The target is acyl carrier protein from Flavobacteriales.

Target sequence: MITIEAFIEKLEEEFEDIEKGTLHPDFDYRKIENWGSMHALIIIALVDTEFDISLSGSDLQNTQTINDLYKVIETKMKASD

Starting minibinder: SLRRGARVIRELFAEAGLPEDDARESIGIYSRGELDQAVARMGELAASAYAREHPDPGLTRRVRRAAETLAMRRLRRAQ

Computed backbone of the complex, before any changes:
């Protein structure tokens, strides 16, 4: 499982309009400028490819920070074992 | 199965905020056995919806790729 720092780097890479260094574990990811369902789609797709787990829109609605989301991913990966 | 695949497509469209009529179009393509075409159409629809809201062509391309990647991966699991 990649580190939260590596995950943040991949998120910044996917969102070209985000300046490097903007995201951090306590960042509320819905504060990304022009946040919408398509940003959620990009996150869900990235998580599917990096971790081989399926997030839902509800998983995003029930989390606020990148760290919160990372913990949900970690829990889902451990439940798959 | 066709039922599981149709559910996947409806869920993806709902998560992307895309209309039910567009989901039905993609389900029709999928039900005819045209997996690659269904995935490509979903990517086109997501990209078009995003482009109408935001004039950022870089993010439009990433939206298309994300939709295609997610659709392909989830539909293959549903088969």

All structures and binding outcomes here come from computational predictions, and none is measured.

The first step mutates Gly17 to Asp in a binder loop, where the glycine only grazes the target's Ser37. Computed binding goes up, and this variant becomes the incumbent, the design on which further mutations are made. Asp17 has the same faint contact, so the interface does not explain the gain.

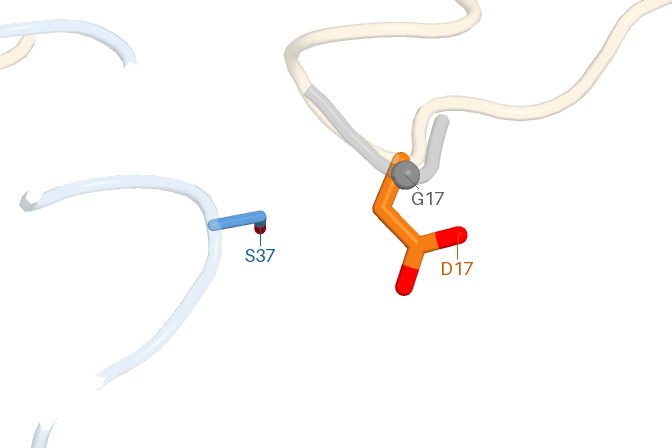
Gly17 to Asp beside target Ser37, with the old residue in gray, the new side chain in orange and the target in blue. Only one of the repeated predictions is pictured each time, with dashes for its possible hydrogen bonds; the discussion ignores those that don't recur across predictions.

Next comes Ala66 to Val in the binder's fourth helix, where the alanine rests against target Ile42. Computed binding goes down sharply, and Ala66 stays. The valine still meets Ile42, and binder Leu59 gains a contact with target Glu16. A branched side chain may be too bulky for this spot, and valine also suits a helix less well than alanine.

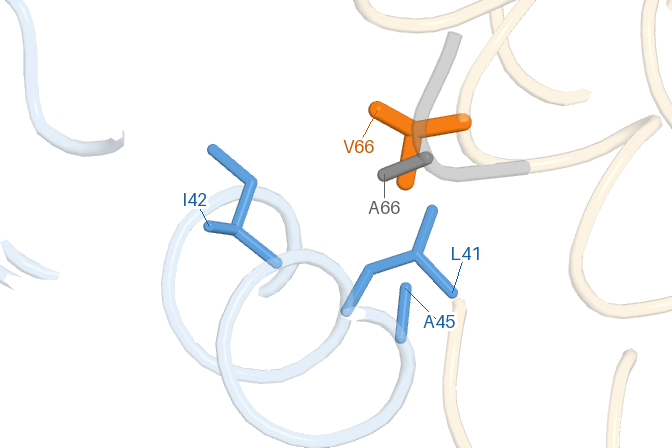
Ala66 to Val, with target Leu41, Ile42 and Ala45.

The third step combines Asp56 to Lys, Val63 to Met and Arg77 to Tyr. Loop residue Asp56 lies near the like charge of target Asp17. On helix 4, Val63 touches target Met38 and Ile42, while Arg77 forms salt bridges with Asp48 and Asp52 and a hydrogen bond with Ser54.

The result is a large drop in computed binding, with no reliable bound arrangement. Losing the salt bridges could outweigh any relief of charge repulsion, though the mutations cannot be judged separately.

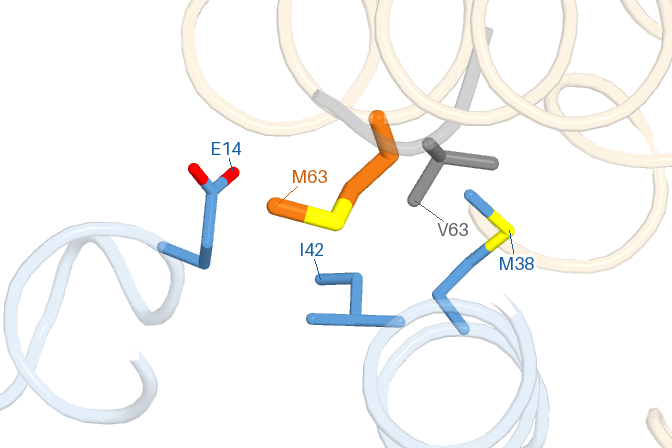
Val63 to Met, with target Glu14, Met38 and Ile42.

Ala49 to Ile and Tyr50 to Leu, both in helix 3, come with Ala67 to Val in helix 4. Tyr50 lies against target Met38, while Ala49 and Ala67 just brush the target's Met38 and Leu41, respectively. Computed binding falls far below the incumbent's, and the complex cannot be modelled with confidence. The branched replacements for alanine may crowd the helices, and leucine may cover Met38 less well than an aromatic ring.

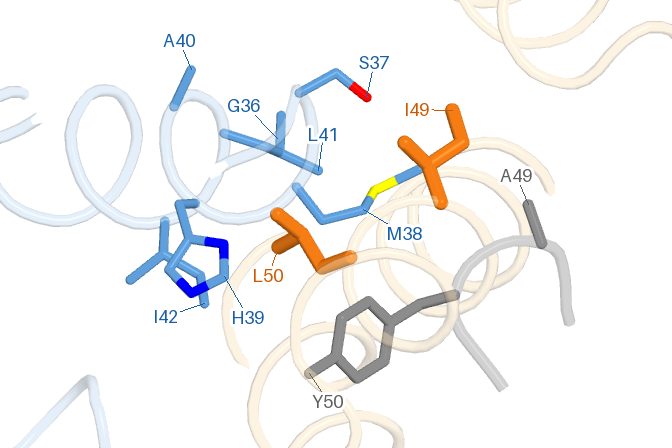
Tyr50 to Leu and Ala49 to Ile, overlaid on the earlier pose near target Ser37, Met38 and His39.

Step five changes helix 4 with Leu59 to Phe, Arg62 to Pro and Leu70 to Phe. Leu59 contacts target Phe15, Arg62 pairs with target Glu14 and Glu16, and Leu70 sits on target Ile44, Ala45 and Asp48. Computed binding goes down steeply, leaving the binder's placement uncertain. Proline is a plausible culprit, since it removes a positive charge and interrupts helical hydrogen bonding, but either phenylalanine could contribute.

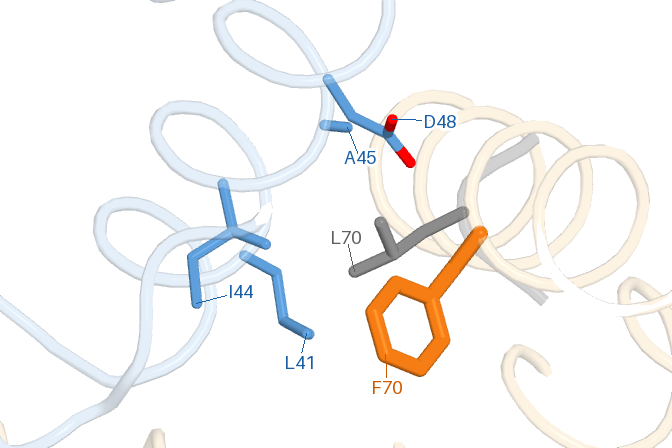
Leu70 to Phe, with target Leu41, Ile44, Ala45 and Asp48.

Arg74 to Tyr is tried alone. This helix 4 arginine makes a salt bridge to target Asp48 and a hydrogen bond to the backbone of target Leu55. The mutation sends computed binding far down, and no dependable pose emerges. In this background, tyrosine probably gives up those polar links without adding enough packing to compensate.

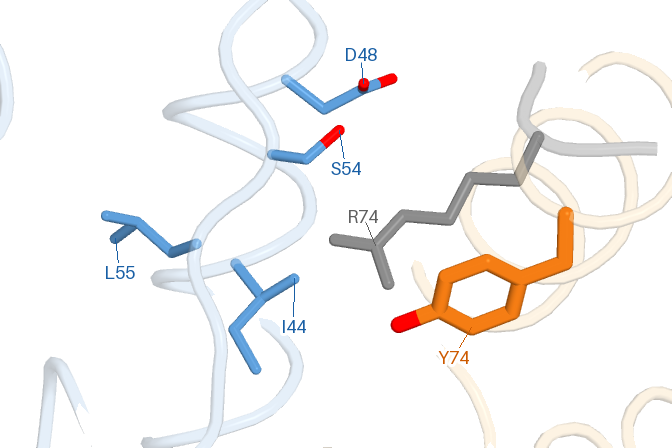
Arg74 to Tyr, with target Ile44, Asp48, Ser54 and Leu55.

The seventh step joins His54 to Ser, in a loop, with Leu59 to Gln and Arg61 to Glu. His54 leans on target Asn34 and Leu59 on target Phe15, whereas Arg61 in helix 4 has no consistent partner. Computed binding drops a long way, and the new contacts are unresolved. Lost histidine packing or an extra negative charge near an acidic target surface might be responsible.

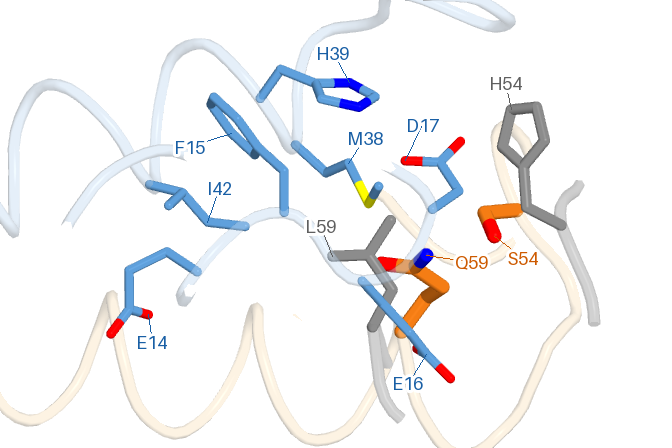
Leu59 to Gln and His54 to Ser, with target Phe15, Glu16, Asp17 and His39.

Ala16 to Gln, Arg74 to Lys and Arg77 to Val follow. The backbone of Ala16, in helix 1, hydrogen-bonds to target Ser37. Both arginines pair with target Asp48, and Arg77 also reaches Asp52. Computed binding is much lower, with no convincing complex. Lysine keeps a positive charge but valine cannot form salt bridges, and glutamine may not fit where alanine does.

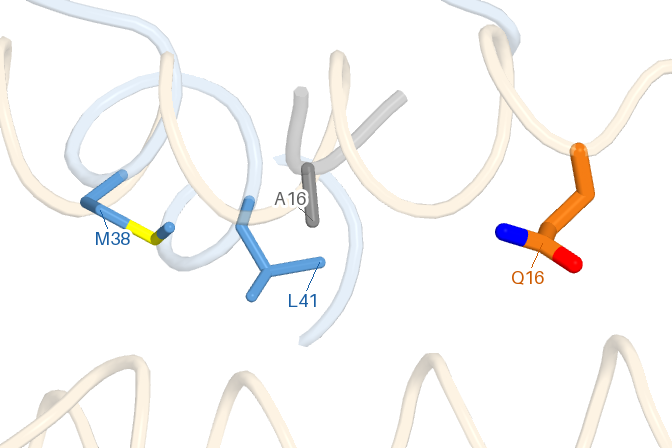
Ala16 to Gln, overlaid on the earlier pose beside target Met38 and Leu41.

Step nine mutates Leu59 to Met near the start of helix 4, where the leucine touches target Phe15. Computed binding rises, and Met59 joins Asp17 in the incumbent. Methionine keeps the Phe15 contact and extends to the target's Glu16, Asp17 and His39, while binder Asp56 no longer sits so close to the negative charge of target Asp17. The longer, flexible side chain seems to follow this surface better, and reduced repulsion may help.

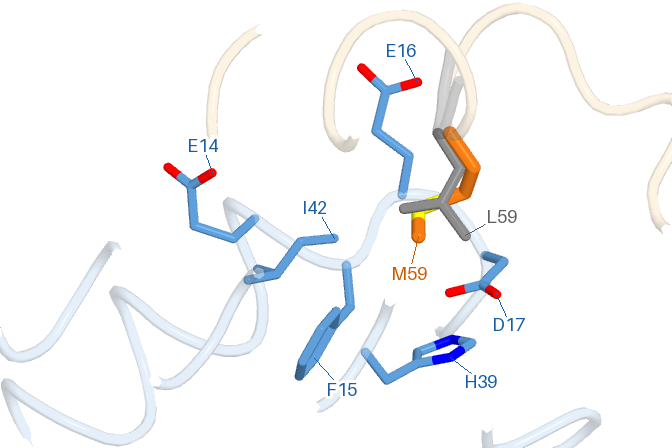
Leu59 to Met, with target Phe15, Glu16, Asp17 and His39.

The next variant carries Ala16 to Phe, Val63 to Leu and Arg74 to Gln. Ala16 and Val63 both contact target Met38, with Ala16 also bonded to Ser37, and Arg74 engages target Asp48, Ser54 and Leu55. Computed binding goes down by a wide margin, and the model settles on no trustworthy pose. Crowding around Met38 and the missing salt bridge are both possible causes.

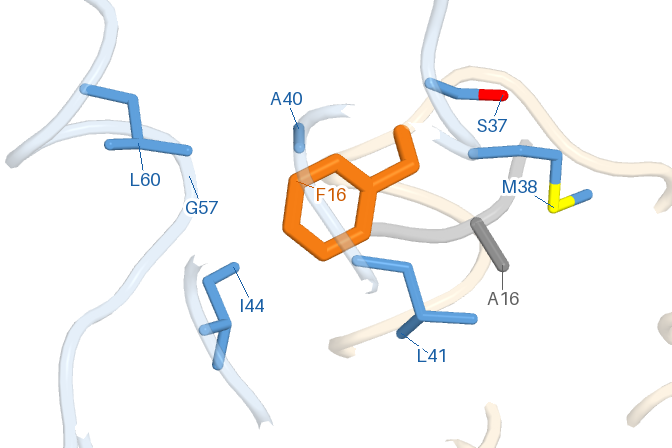
Ala16 to Phe, overlaid on the earlier pose near target Ser37, Met38 and Leu41.

Step eleven brings together Glu15 to Ile, Ala67 to Met and Arg74 to Trp. Glu15, in helix 1, hydrogen-bonds to the backbone of target Gly57, and Ala67 scarcely reaches target Leu41. Arg74 has its links to the target's Asp48, Ser54 and Leu55. Computed binding goes up, and all three mutations are carried forward.

Ile15 now lies against target Leu41 and Ile44, and Met67 against Leu41. Trp74 covers target Ile44 and Ser54 and hydrogen-bonds to Asp48. The binder's Ala66 and Leu70 also gain contact with Leu41. Fuller burial of this hydrophobic patch probably repays the lost polar bonds. Tryptophan may fit position 74 better than tyrosine, or its companions may compensate for it, so the credit belongs to the set.

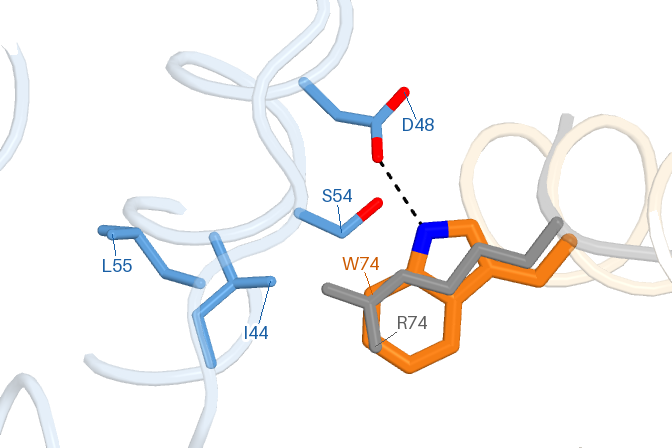
Arg74 to Trp, with target Ile44, Asp48, Ser54 and Leu55.

On this incumbent come Ile15 to Met, Arg62 to Tyr and Val63 to Leu. Ile15 touches target Leu41 and Ile44, and Val63 touches target Met38. Arg62 bridges to the target's Glu14 and Glu16 and bonds to the Glu13 backbone. A steep fall in computed binding follows, without a credible docking arrangement. Tyrosine cannot replace the arginine's charge, which may matter alongside the altered shapes at 15 and 63.

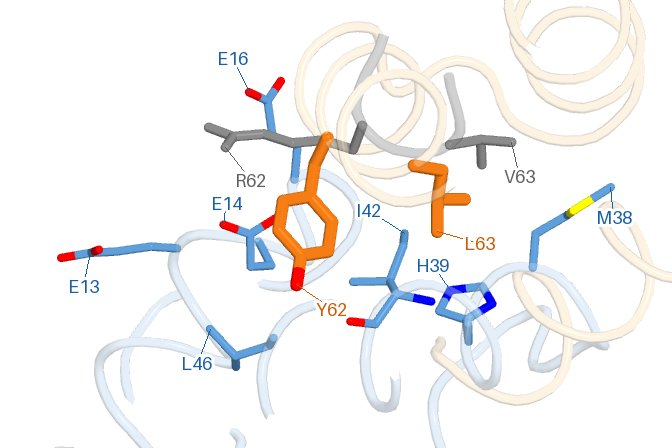
Arg62 to Tyr and Val63 to Leu, overlaid on the earlier pose with target Glu13, Glu14, Glu16 and Met38.

Met59 to Gln replaces the side chain spanning target Phe15, Glu16, Asp17 and His39. Computed binding holds about level, and the incumbent keeps Met59. Glutamine retains contact with Phe15 and Glu16 and adds hydrogen bonds to the target backbone at Glu14 and Glu16, while binder Asp56 again approaches target Asp17. The new bonds appear to offset lost packing and renewed repulsion. This also suggests that Gln59 is not the main problem in step seven.

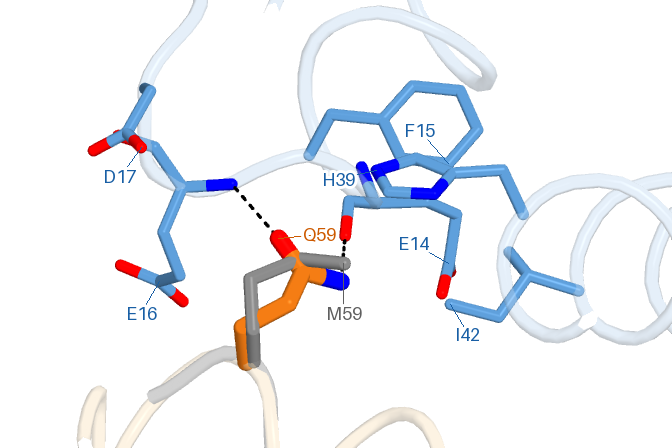
Met59 to Gln, with target Glu14, Phe15, Glu16, Asp17 and His39.

Step fourteen makes Ala16 to Gly, Asp56 to Gln and Leu70 to Arg. Ala16 meets target Ser37 and Met38, Asp56 skims target Asp17, and Leu70 nestles among target Leu41, Ile44, Ala45 and Asp48. Computed binding drops heavily, and no new contacts can be assigned. Arginine would put a charge on a largely nonpolar patch, and glycine may loosen helix 1.

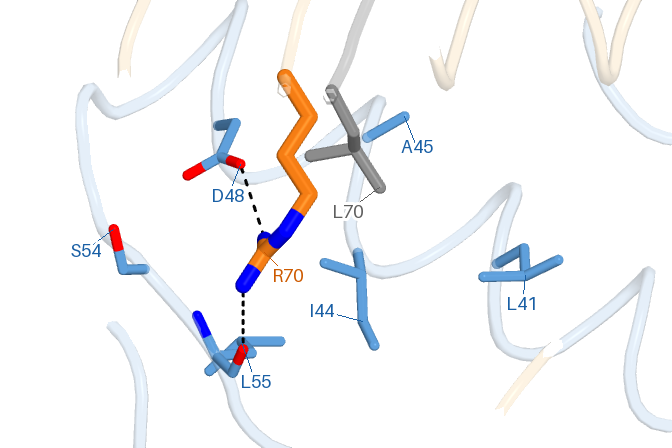
Leu70 to Arg, with target Leu41, Ile44, Ala45 and Asp48.

Another combination is Asp56 to Ser, Arg62 to His and Leu70 to Val. Asp56 has only its glancing contact, whereas Arg62 holds the target's Glu14 and Glu16 and Leu70 covers the patch around target Ile44. Computed binding ends up far lower, with the pose in doubt. Histidine is shorter than arginine and mostly neutral, and valine has less reach than leucine, so both sets of contacts may suffer.

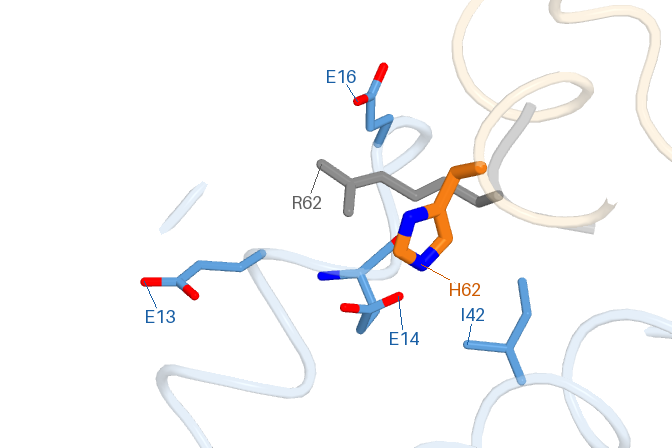
Arg62 to His, overlaid on the earlier pose with target Glu13, Glu14 and Glu16.

Leu18 to Tyr, Ala46 to Leu and Val63 to Phe alter binder residues that converge on target Met38 from a loop, helix 3 and helix 4. Computed binding goes down greatly, and the incumbent stands. The variant has no well-defined bound position, perhaps because three larger side chains fill the space that Met38 needs.

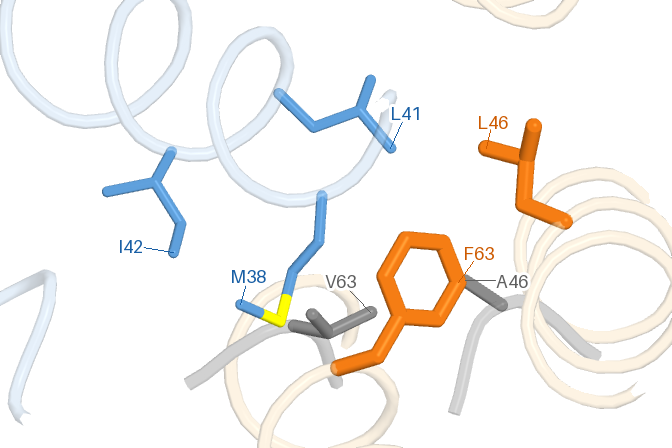
Val63 to Phe and Ala46 to Leu, with target Met38, Leu41 and Ile42.

The highest-ranked design is the one from step eleven, carrying Glu15 to Ile, Gly17 to Asp, Leu59 to Met, Ala67 to Met and Arg74 to Trp. Its computed binding is far above the start's, and its interface is predicted with confidence.

Final sequence: SLRRGARVIRELFAIADLPEDDARESIGIYSRGELDQAVARMGELAASAYAREHPDPGMTRRVRRAMETLAMRWLRRAQ

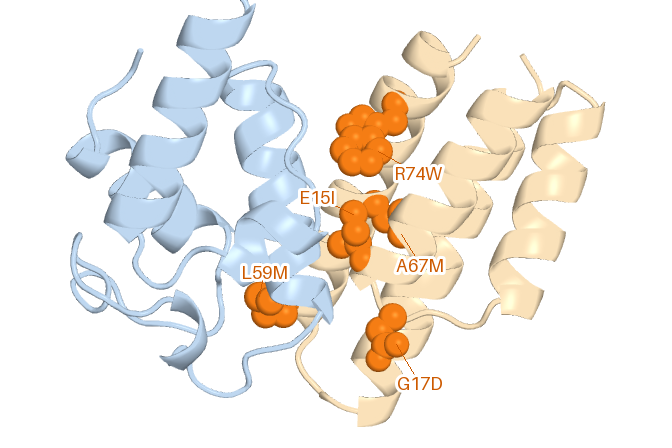
The final complex, with the target in pale blue, the binder in pale orange and the side chains that differ from the start as orange spheres.

Against this target, the predictions favor a close-fitting hydrophobic center flanked by positive charge. Target Met38 is surrounded by the binder's Ala16, Leu18, Ala46, Tyr50 and Val63. The target's Leu41, Ile42 and Ile44 suit nonpolar partners, here Ile15, Met67, Leu70 and Trp74, with a small alanine at 66. On one flank, binder Arg62 pairs with target Glu14 and Glu16, and Arg61 with Glu16. On the other, binder Arg73 and Arg77 pair with target Asp48 and Asp52. Binder position 59 does best with a long, flexible methionine or glutamine, and aspartate is preferred to glycine at 17 for reasons that remain unclear.

The predictions disfavor valine at 66 and tyrosine introduced alone at 74. They also argue against enlarging the residues around target Met38, removing binder Arg62 or Arg77, or replacing Leu70, although those cautions rest on mutations made in groups.